Tuning a nanobody against a helix-turn-helix protein

The target is a helix-turn-helix protein from the bacterial order Hyphomicrobiales, possibly a single domain of a larger protein. The site our nanobody addresses combines the face of a helix, a short strand and the loops around that strand.

Target sequence: MAGVNVVLGAQLKAARALAGWSQGDLAERSGVGRSTIRNFEAGQSTPQLANLQTLQRTLEAAGVEFTNGDAPGVRYLGPPRDTTA

Starting nanobody: QVQLVESGGGLVQAGGSLRLSCAASGLTSSIIAMGWFRQAPGKEREFVAAIIWNGSTFYADSVKGRFTISRDNSKNTQYLQMNSLKPEDTAVYYCAADLRGLSFGPGGYDYWGQGTQVTVSS

Backbone model:
């Protein structure tokens, strides 16, 4: 998908977890509807490209990088987190 | 150096259970995710399960409801509880660690264990 690396609902769920955000937190910060986020993460629908771009930019501002290609995923670019938490 | 050592593999009848362990050293402050991948003969290595720093878990569709990943932070050890095993689960299972993120494909992981064989007989 051109210009967007978030292509799986699982990537969005993982990105939220890395940012420490609920679905509601992401909805508030992005302006994208909570049901749109929930349905995408559940694999039930794919948001329009503009919504995907907005979600990606919102999470990128929180220090998340989305990857795709052969190994879809997410990276946290912020300070190291405590793995014992 | 990050080192990952798997254990717990073996031969089990269909419907049975196994618990895999992955003991990690050198991981304490920089690991975001730990996971399991598997590779059956003649197939590409595929994602099985992962757990990230805050306890959130992720599973491949083929194992949801049957496999459970967990972590014992006091031991730097993660576990994969495998229930209701099927012959299709036969594979070498690899522990992997990602210091900067979570990947659902093997190309995103820099650290791997040696693998442990799981064989499920019918």
């Amino acid at each position: 998908m051109a210009g967007v690396n978030v292509v799986l609902g699982a990537q969005l769920k993982a990105a939220r977890a890395l940012a420490g955000w609920s679905q509601g937190d992401l909805a508030e910060r992005s302006g994208v509807g909570r049901s749109t986020i929930r349905n995408f993460e559940a694999g039930q629908s794919t948001p329009q490209l503009a919504n995907l771009q907005t979600l990606q930019r919102t999470l990128e501002a929180a220090g998340v990088e989305f990857t795709n290609g052969d190994a879809p995923g997410v990276r946290y670019l912020g300070p190291p987190r405590d793995t014992t938490a | 150096q990050v080192q990952l050592v798997e254990s717990g593999g073996g031969l089990v009848q269909a419907g049975g259970s196994l618990r895999l362990s992955c003991a990690a050293s050198g991981l304490t402050s920089s690991i975001i995710a730990m996971g399991w991948f598997r590779q059956a003969p003649g197939k590409e290595r595929e994602f099985v399960a992962a757990i990230i720093w805050n306890g959130s878990t992720f599973y491949a569709d083929s194992v949801k409801g049957r496999f459970t990943i967990s972590r014992d932070n006091s031991k730097n050890t993660q576990y994969l509880q495998m229930n209701s095993l099927k012959p299709e689960d036969t594979a070498v299972y690899y522990c992997a660690a990602d210091l900067r993120g979570l990947s659902f494909g093997p190309g995103g992981y820099d650290y791997w264990g040696q693998g442990t064989q799981v064989t499920v007989s019918s």

Residues are numbered sequentially along each chain, not by an antibody scheme. Every structure here is modelled, and every effect on binding is a computed judgement of the interface rather than a measurement.

At the start, the nanobody's CDR2 loop covers the target helix around K13, A14, A17 and L18. CDR3 runs beside the target strand, making backbone hydrogen bonds to P72, V74 and Y76, and CDR1 also rests on target Y76. Each mutant is made from, and compared with, the best design so far, which we call the template.

What does P106A do to a CDR3 proline that has no lasting contact with the target? Computed binding goes down, and the mutant cannot be placed on the target with confidence. Contacts do not explain this, though proline's rigid ring may help shape the loop. P106 stays.

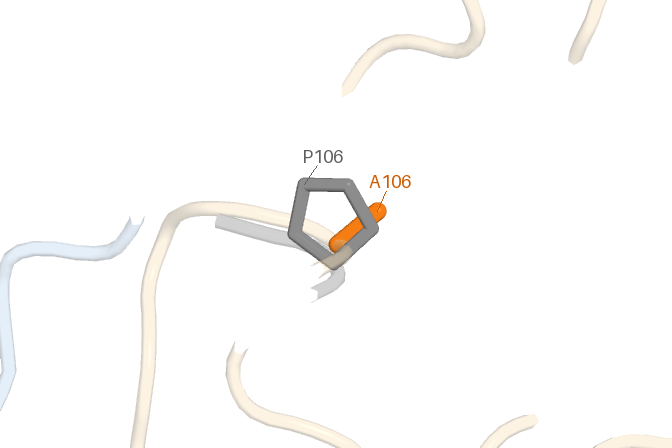
P106A, with no target residue near enough to draw; close-ups show the old side chain in gray, the new one in orange and any target residues in blue. These views use one predicted model apiece and draw its polar contacts as dashes; only those that persist from model to model count as bonds in the text.

How does D98F fare, given that this CDR3 aspartate forms a salt bridge with target R75? It comes out ahead in the prediction and becomes the template. The phenylalanine only grazes R75, while binder W53 now rests on target D82 and binder T57 makes a backbone hydrogen bond to target K13. An aromatic ring can sit well beside arginine's flat charged group, but with so light a contact, the benefit may come from how the whole nanobody settles.

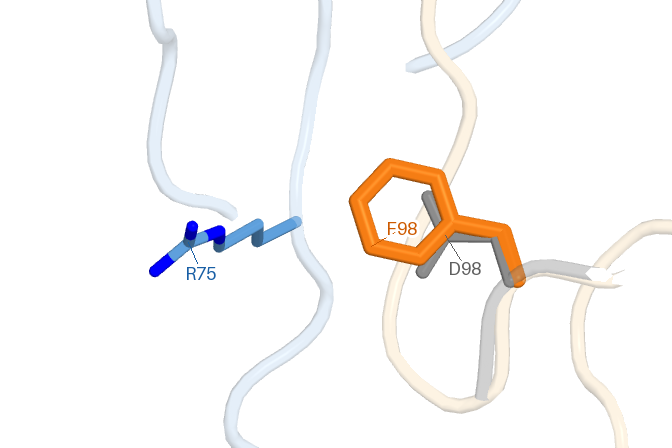
D98F beside target R75.

What about S103G, where the CDR3 serine brushes target A71, P72 and G73? The mutant is a poorer predicted binder and is set aside. Glycine still skims P72 and G73, but binder W53 leaves target D82. Glycine may give too much freedom to a stretch that pairs with the target's backbone.

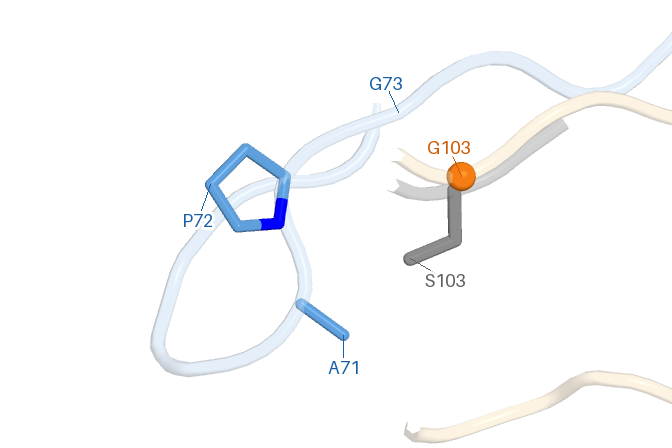
S103G with target A71, P72 and G73.

In CDR2, I52 lies against target A17, so what follows from I52Y? Computed binding drops sharply, and isoleucine is retained. No reliable arrangement of the complex emerges. Tyrosine's broad, rigid ring probably cannot fit this close to the helix.

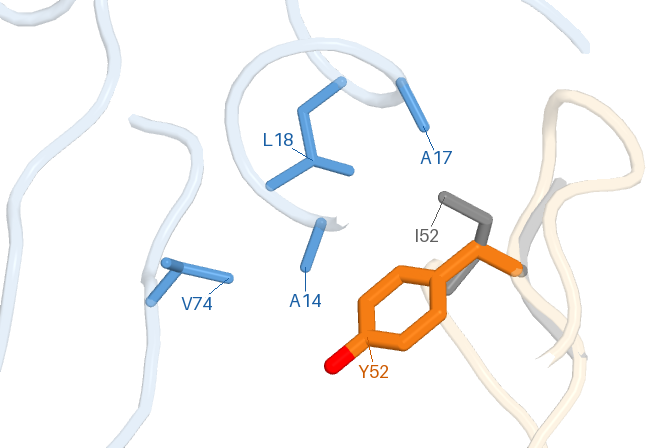
I52Y laid onto the template's pose, with target A14, A17, L18 and V74.

What happens when I32K puts a charge on the CDR1 residue that rests on target Y76? The result is a large predicted loss, so the template stands. Lysine hardly reaches Y76, and binder W53 loses its contact with target D82. A charged side chain is likely a poor substitute for a compact hydrophobic one next to target L18 and Y76.

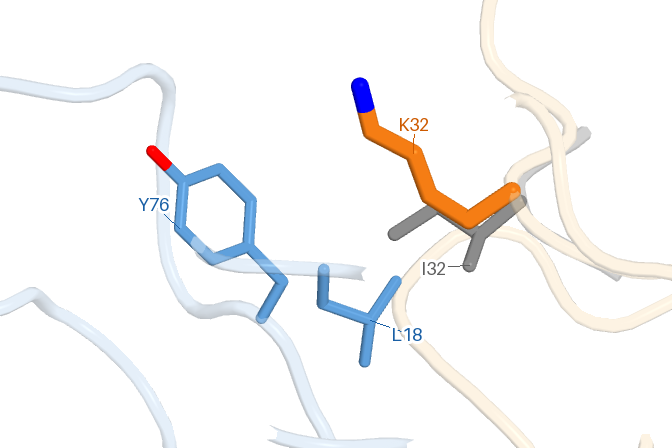
I32K near target L18 and Y76.

CDR3's L102 shares a backbone hydrogen bond with target V74. What comes of swapping it for its isomer, in L102I? Computed binding goes up, and the mutation joins D98F in the template. The hydrogen bond persists, and binder F58 and F104 gain packing on target A10 and L8 respectively, although binder W53 parts from target D82. Isoleucine branches close to the backbone and favors extended strands, which may steady the pairing.

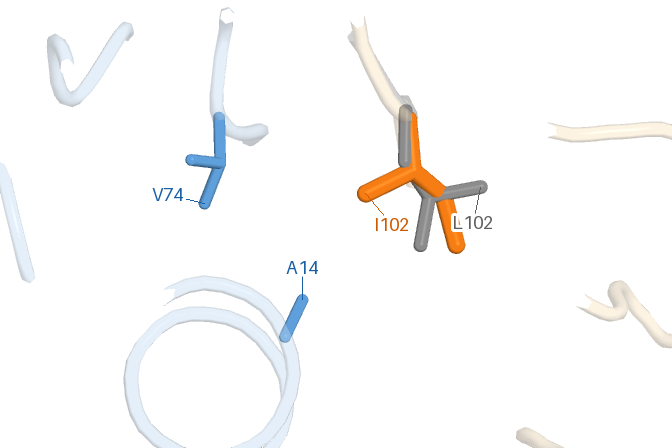
L102I with target A14 and V74.

What is the effect of S56G, at a CDR2 serine in light contact with target A17? It comes out behind in the prediction and is dropped. Glycine has no consistent partner, and although binder N54 gains a hydrogen bond to the backbone of target A17, binder F104 loses target L8. Added flexibility in the loop may cost more than the new bond returns.

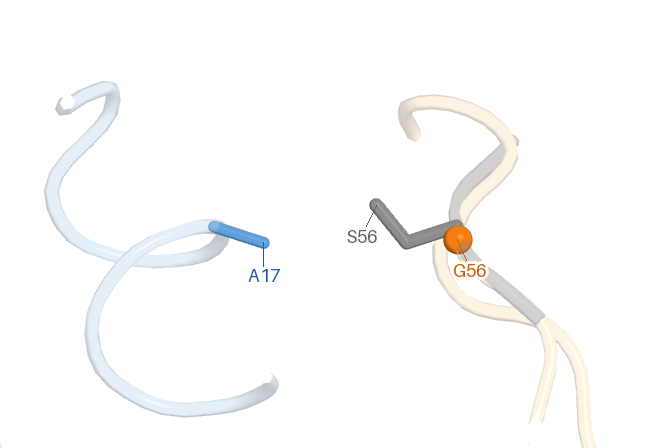
S56G beside target A17.

How does I102S turn out, with serine replacing the isoleucine whose backbone pairs with target V74? It is a much poorer predicted binder, and I102 remains. The modelled complex has no dependable pose. Serine offers the same backbone atoms, so the side chain seems to matter too, perhaps through its strand preference and hydrophobic bulk near target A14 and V74.

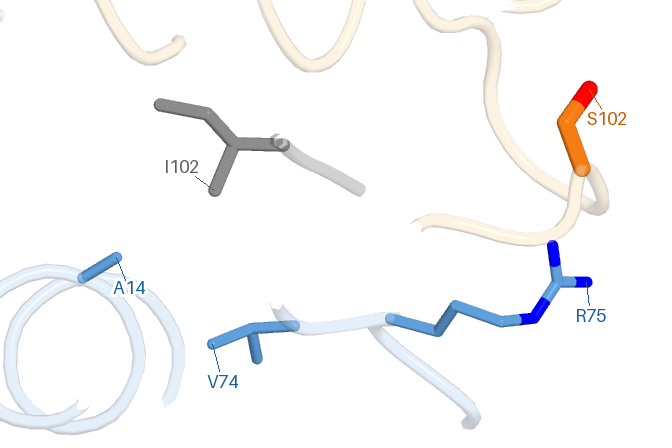
I102S laid onto the template's pose, with target A14, V74 and R75.

What if S103N places an amide where the binder's serine skims target A71, P72 and G73? Computed binding falls steeply, and serine is kept. Asparagine does lie against A71 and hydrogen-bond to its backbone, and binder F104 picks up target A14. However, binder I32, F58 and F104 lose their packing on target L18, A10 and L8 respectively. The local contacts appear to come at the expense of the wider fit.

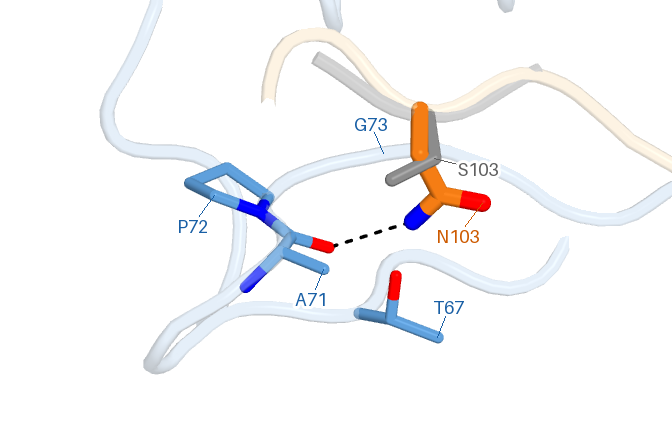
N103 of the S103N mutant, with target T67, A71, P72 and G73.

And S103M, which brings a long, nonpolar side chain to that same light contact with target A71, P72 and G73? It comes out far behind in the prediction, leaving the template unchanged. Methionine settles on G73, while binder I32 comes away from target L18 and binder F104 from target L8. As with asparagine, the extra bulk may lever the nanobody out of position.

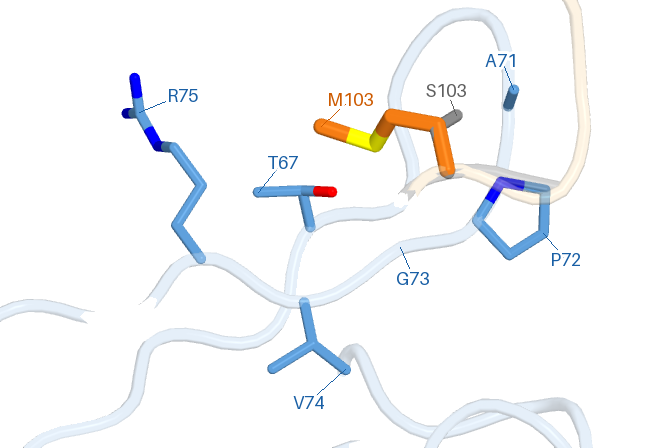
S103M with target T67, A71, P72, G73, V74 and R75.

The ring of F58 in CDR2 covers target A10, K13 and A14. What does F58I do? It brings a large predicted loss and is discarded. The nanobody no longer has a well-defined position on the target. Isoleucine is hydrophobic too, but probably lacks the reach and flat face needed to cover two small alanines and the stem of a lysine.

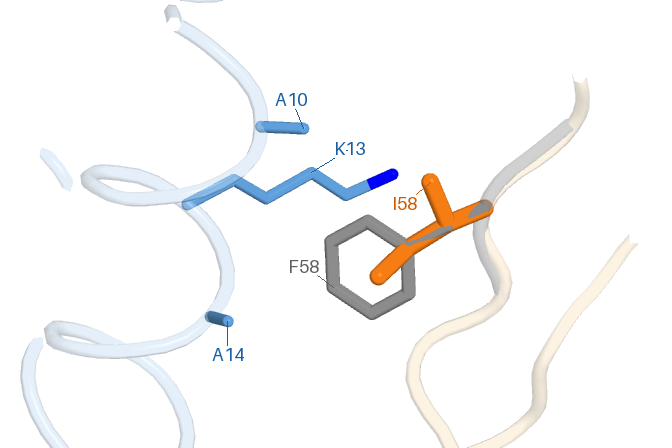
F58I laid onto the template's pose, with target A10, K13 and A14.

What about F58Q, putting a flexible, polar side chain in place of the ring over target A10, K13 and A14? Computed binding again goes far down, so phenylalanine stays. This complex cannot be modelled with confidence either. Together, the two replacements suggest that this patch of helix prefers an aromatic surface.

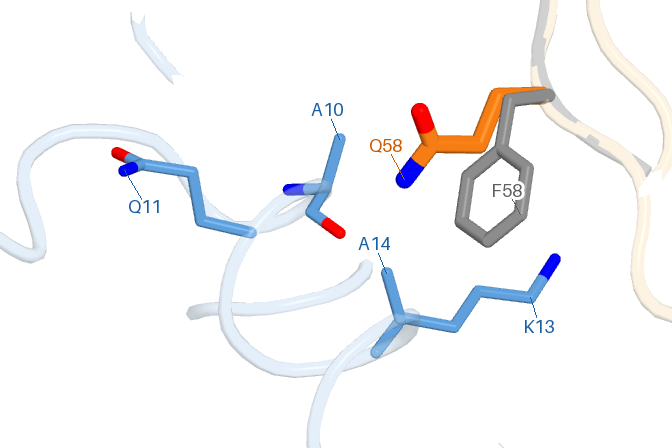
F58Q laid onto the template's pose, with target A10, Q11, K13 and A14.

What follows from Y109W, which enlarges a CDR3 aromatic that makes no regular contact with the target? The mutant is a better predicted binder and becomes the template. Tryptophan makes no regular contact either, so the interface offers no direct explanation. It might support CDR3 from within the nanobody.

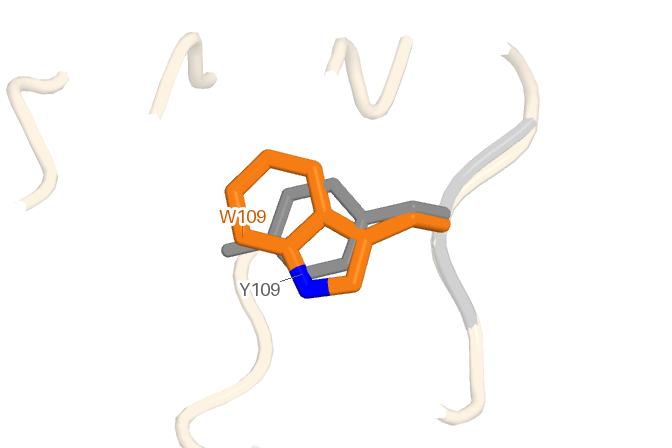
Y109W, with no target residue near enough to draw.

In this template, binder I52 only grazes target A14 and A17. How does I52M fare? It gives a predicted gain and is carried forward. Methionine lies against target A14, A17 and L18, while binder W53 gains packing on A17 and binder S30 on target T83. A slender, flexible chain can probably follow the helix surface, reaching farther than isoleucine without tyrosine's rigid bulk.

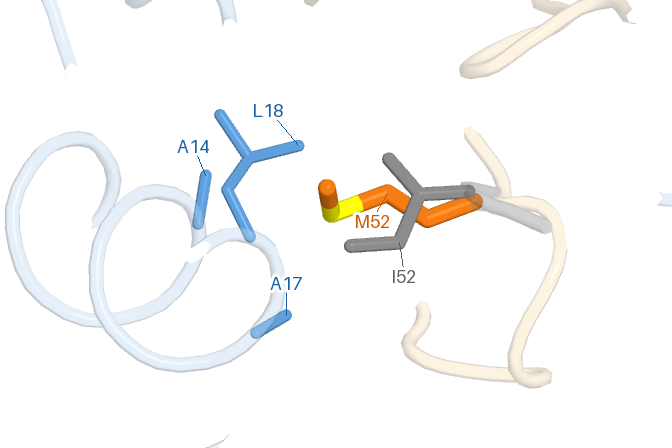
I52M with target A14, A17 and L18.

What does I32N do, now that the CDR1 isoleucine sits against target L18 and R81? Computed binding goes down, and I32 is kept. Asparagine merely brushes L18, binder S30 loses packing on target T83, and binder W53 loses it on target A17 and L18. Like the lysine mutant, this points to a need for hydrophobic packing here.

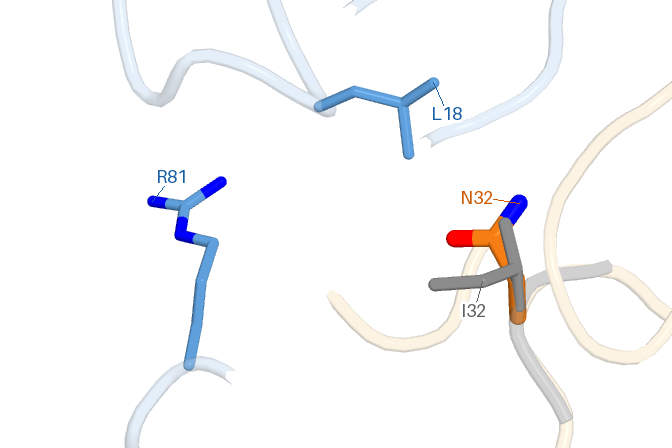
I32N near target L18 and R81.

Next door, binder I31 makes only glancing contact with target T83, so what comes of I31P? Computed binding is about the same, and the template keeps isoleucine. Proline has no steady partner, binder S30 loses its hydrogen bond to the backbone of target R81, and binder S30 and N73 no longer rest on T83. These contacts with the target's tail seem to count for little.

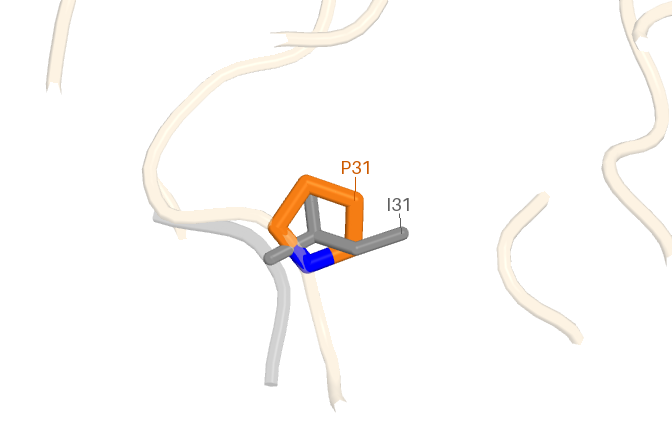
I31P, with no target residue near enough to draw.

How does S103L turn out, with a branched hydrophobic residue where the binder's serine lightly meets target A71, P72 and G73? It is a far poorer predicted binder and is not adopted. No trustworthy pose is found. Asparagine, methionine and leucine differ in chemistry but all exceed serine in size, which makes crowding the likely common cause.

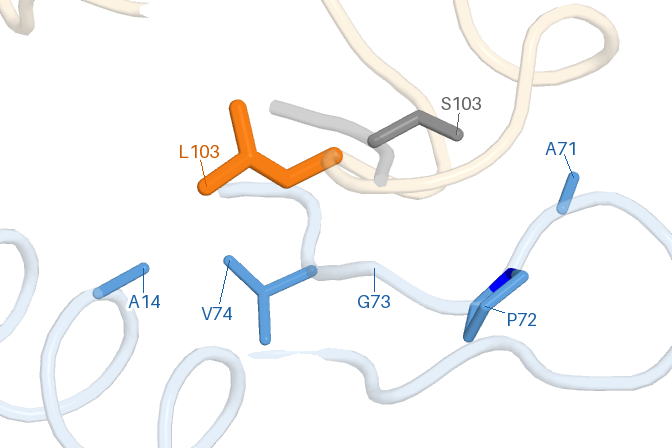
S103L laid onto the template's pose, with target A14, A71, P72, G73 and V74.

The best design overall carries I52M, D98F, L102I and Y109W. It comes out far ahead of the starting nanobody in the prediction, with a confidently modelled interface.

Final nanobody: QVQLVESGGGLVQAGGSLRLSCAASGLTSSIIAMGWFRQAPGKEREFVAAIMWNGSTFYADSVKGRFTISRDNSKNTQYLQMNSLKPEDTAVYYCAAFLRGISFGPGGWDYWGQGTQVTVSS

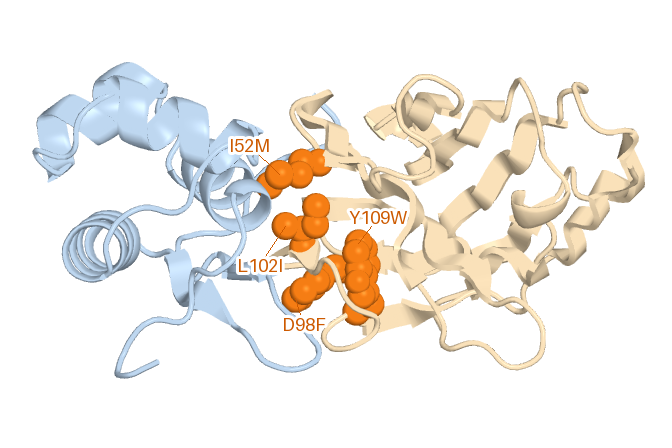
The whole final complex, with the target in pale blue, the nanobody in pale orange and the side chains that differ from the start as orange spheres.

So what does this target want from a binder? Over its helix, the predictions favor hydrophobic side chains of particular shapes: an aromatic ring at binder position 58 on target A10, K13 and A14, a flexible methionine at 52 on target A14, A17 and L18, and isoleucine at 32 against target L18 and R81. Binder W53 and F104, which were not varied, extend this cover.

Along the target strand, they favor backbone pairing through binder R100, I102 and F104, with isoleucine preferred to leucine at 102 and a small serine at 103. Phenylalanine at binder position 98, which lies against target R75 in the final model, is preferred to the salt-bridging aspartate. Proline at 106 and tryptophan at 109 are favored too, perhaps for shaping the loop. The predictions argue against glycine at binder positions 56 and 103, polar or charged residues at 32, serine at 102, tyrosine at 52, loss of the ring at 58 and extra bulk at 103, even when that bulk makes new contacts.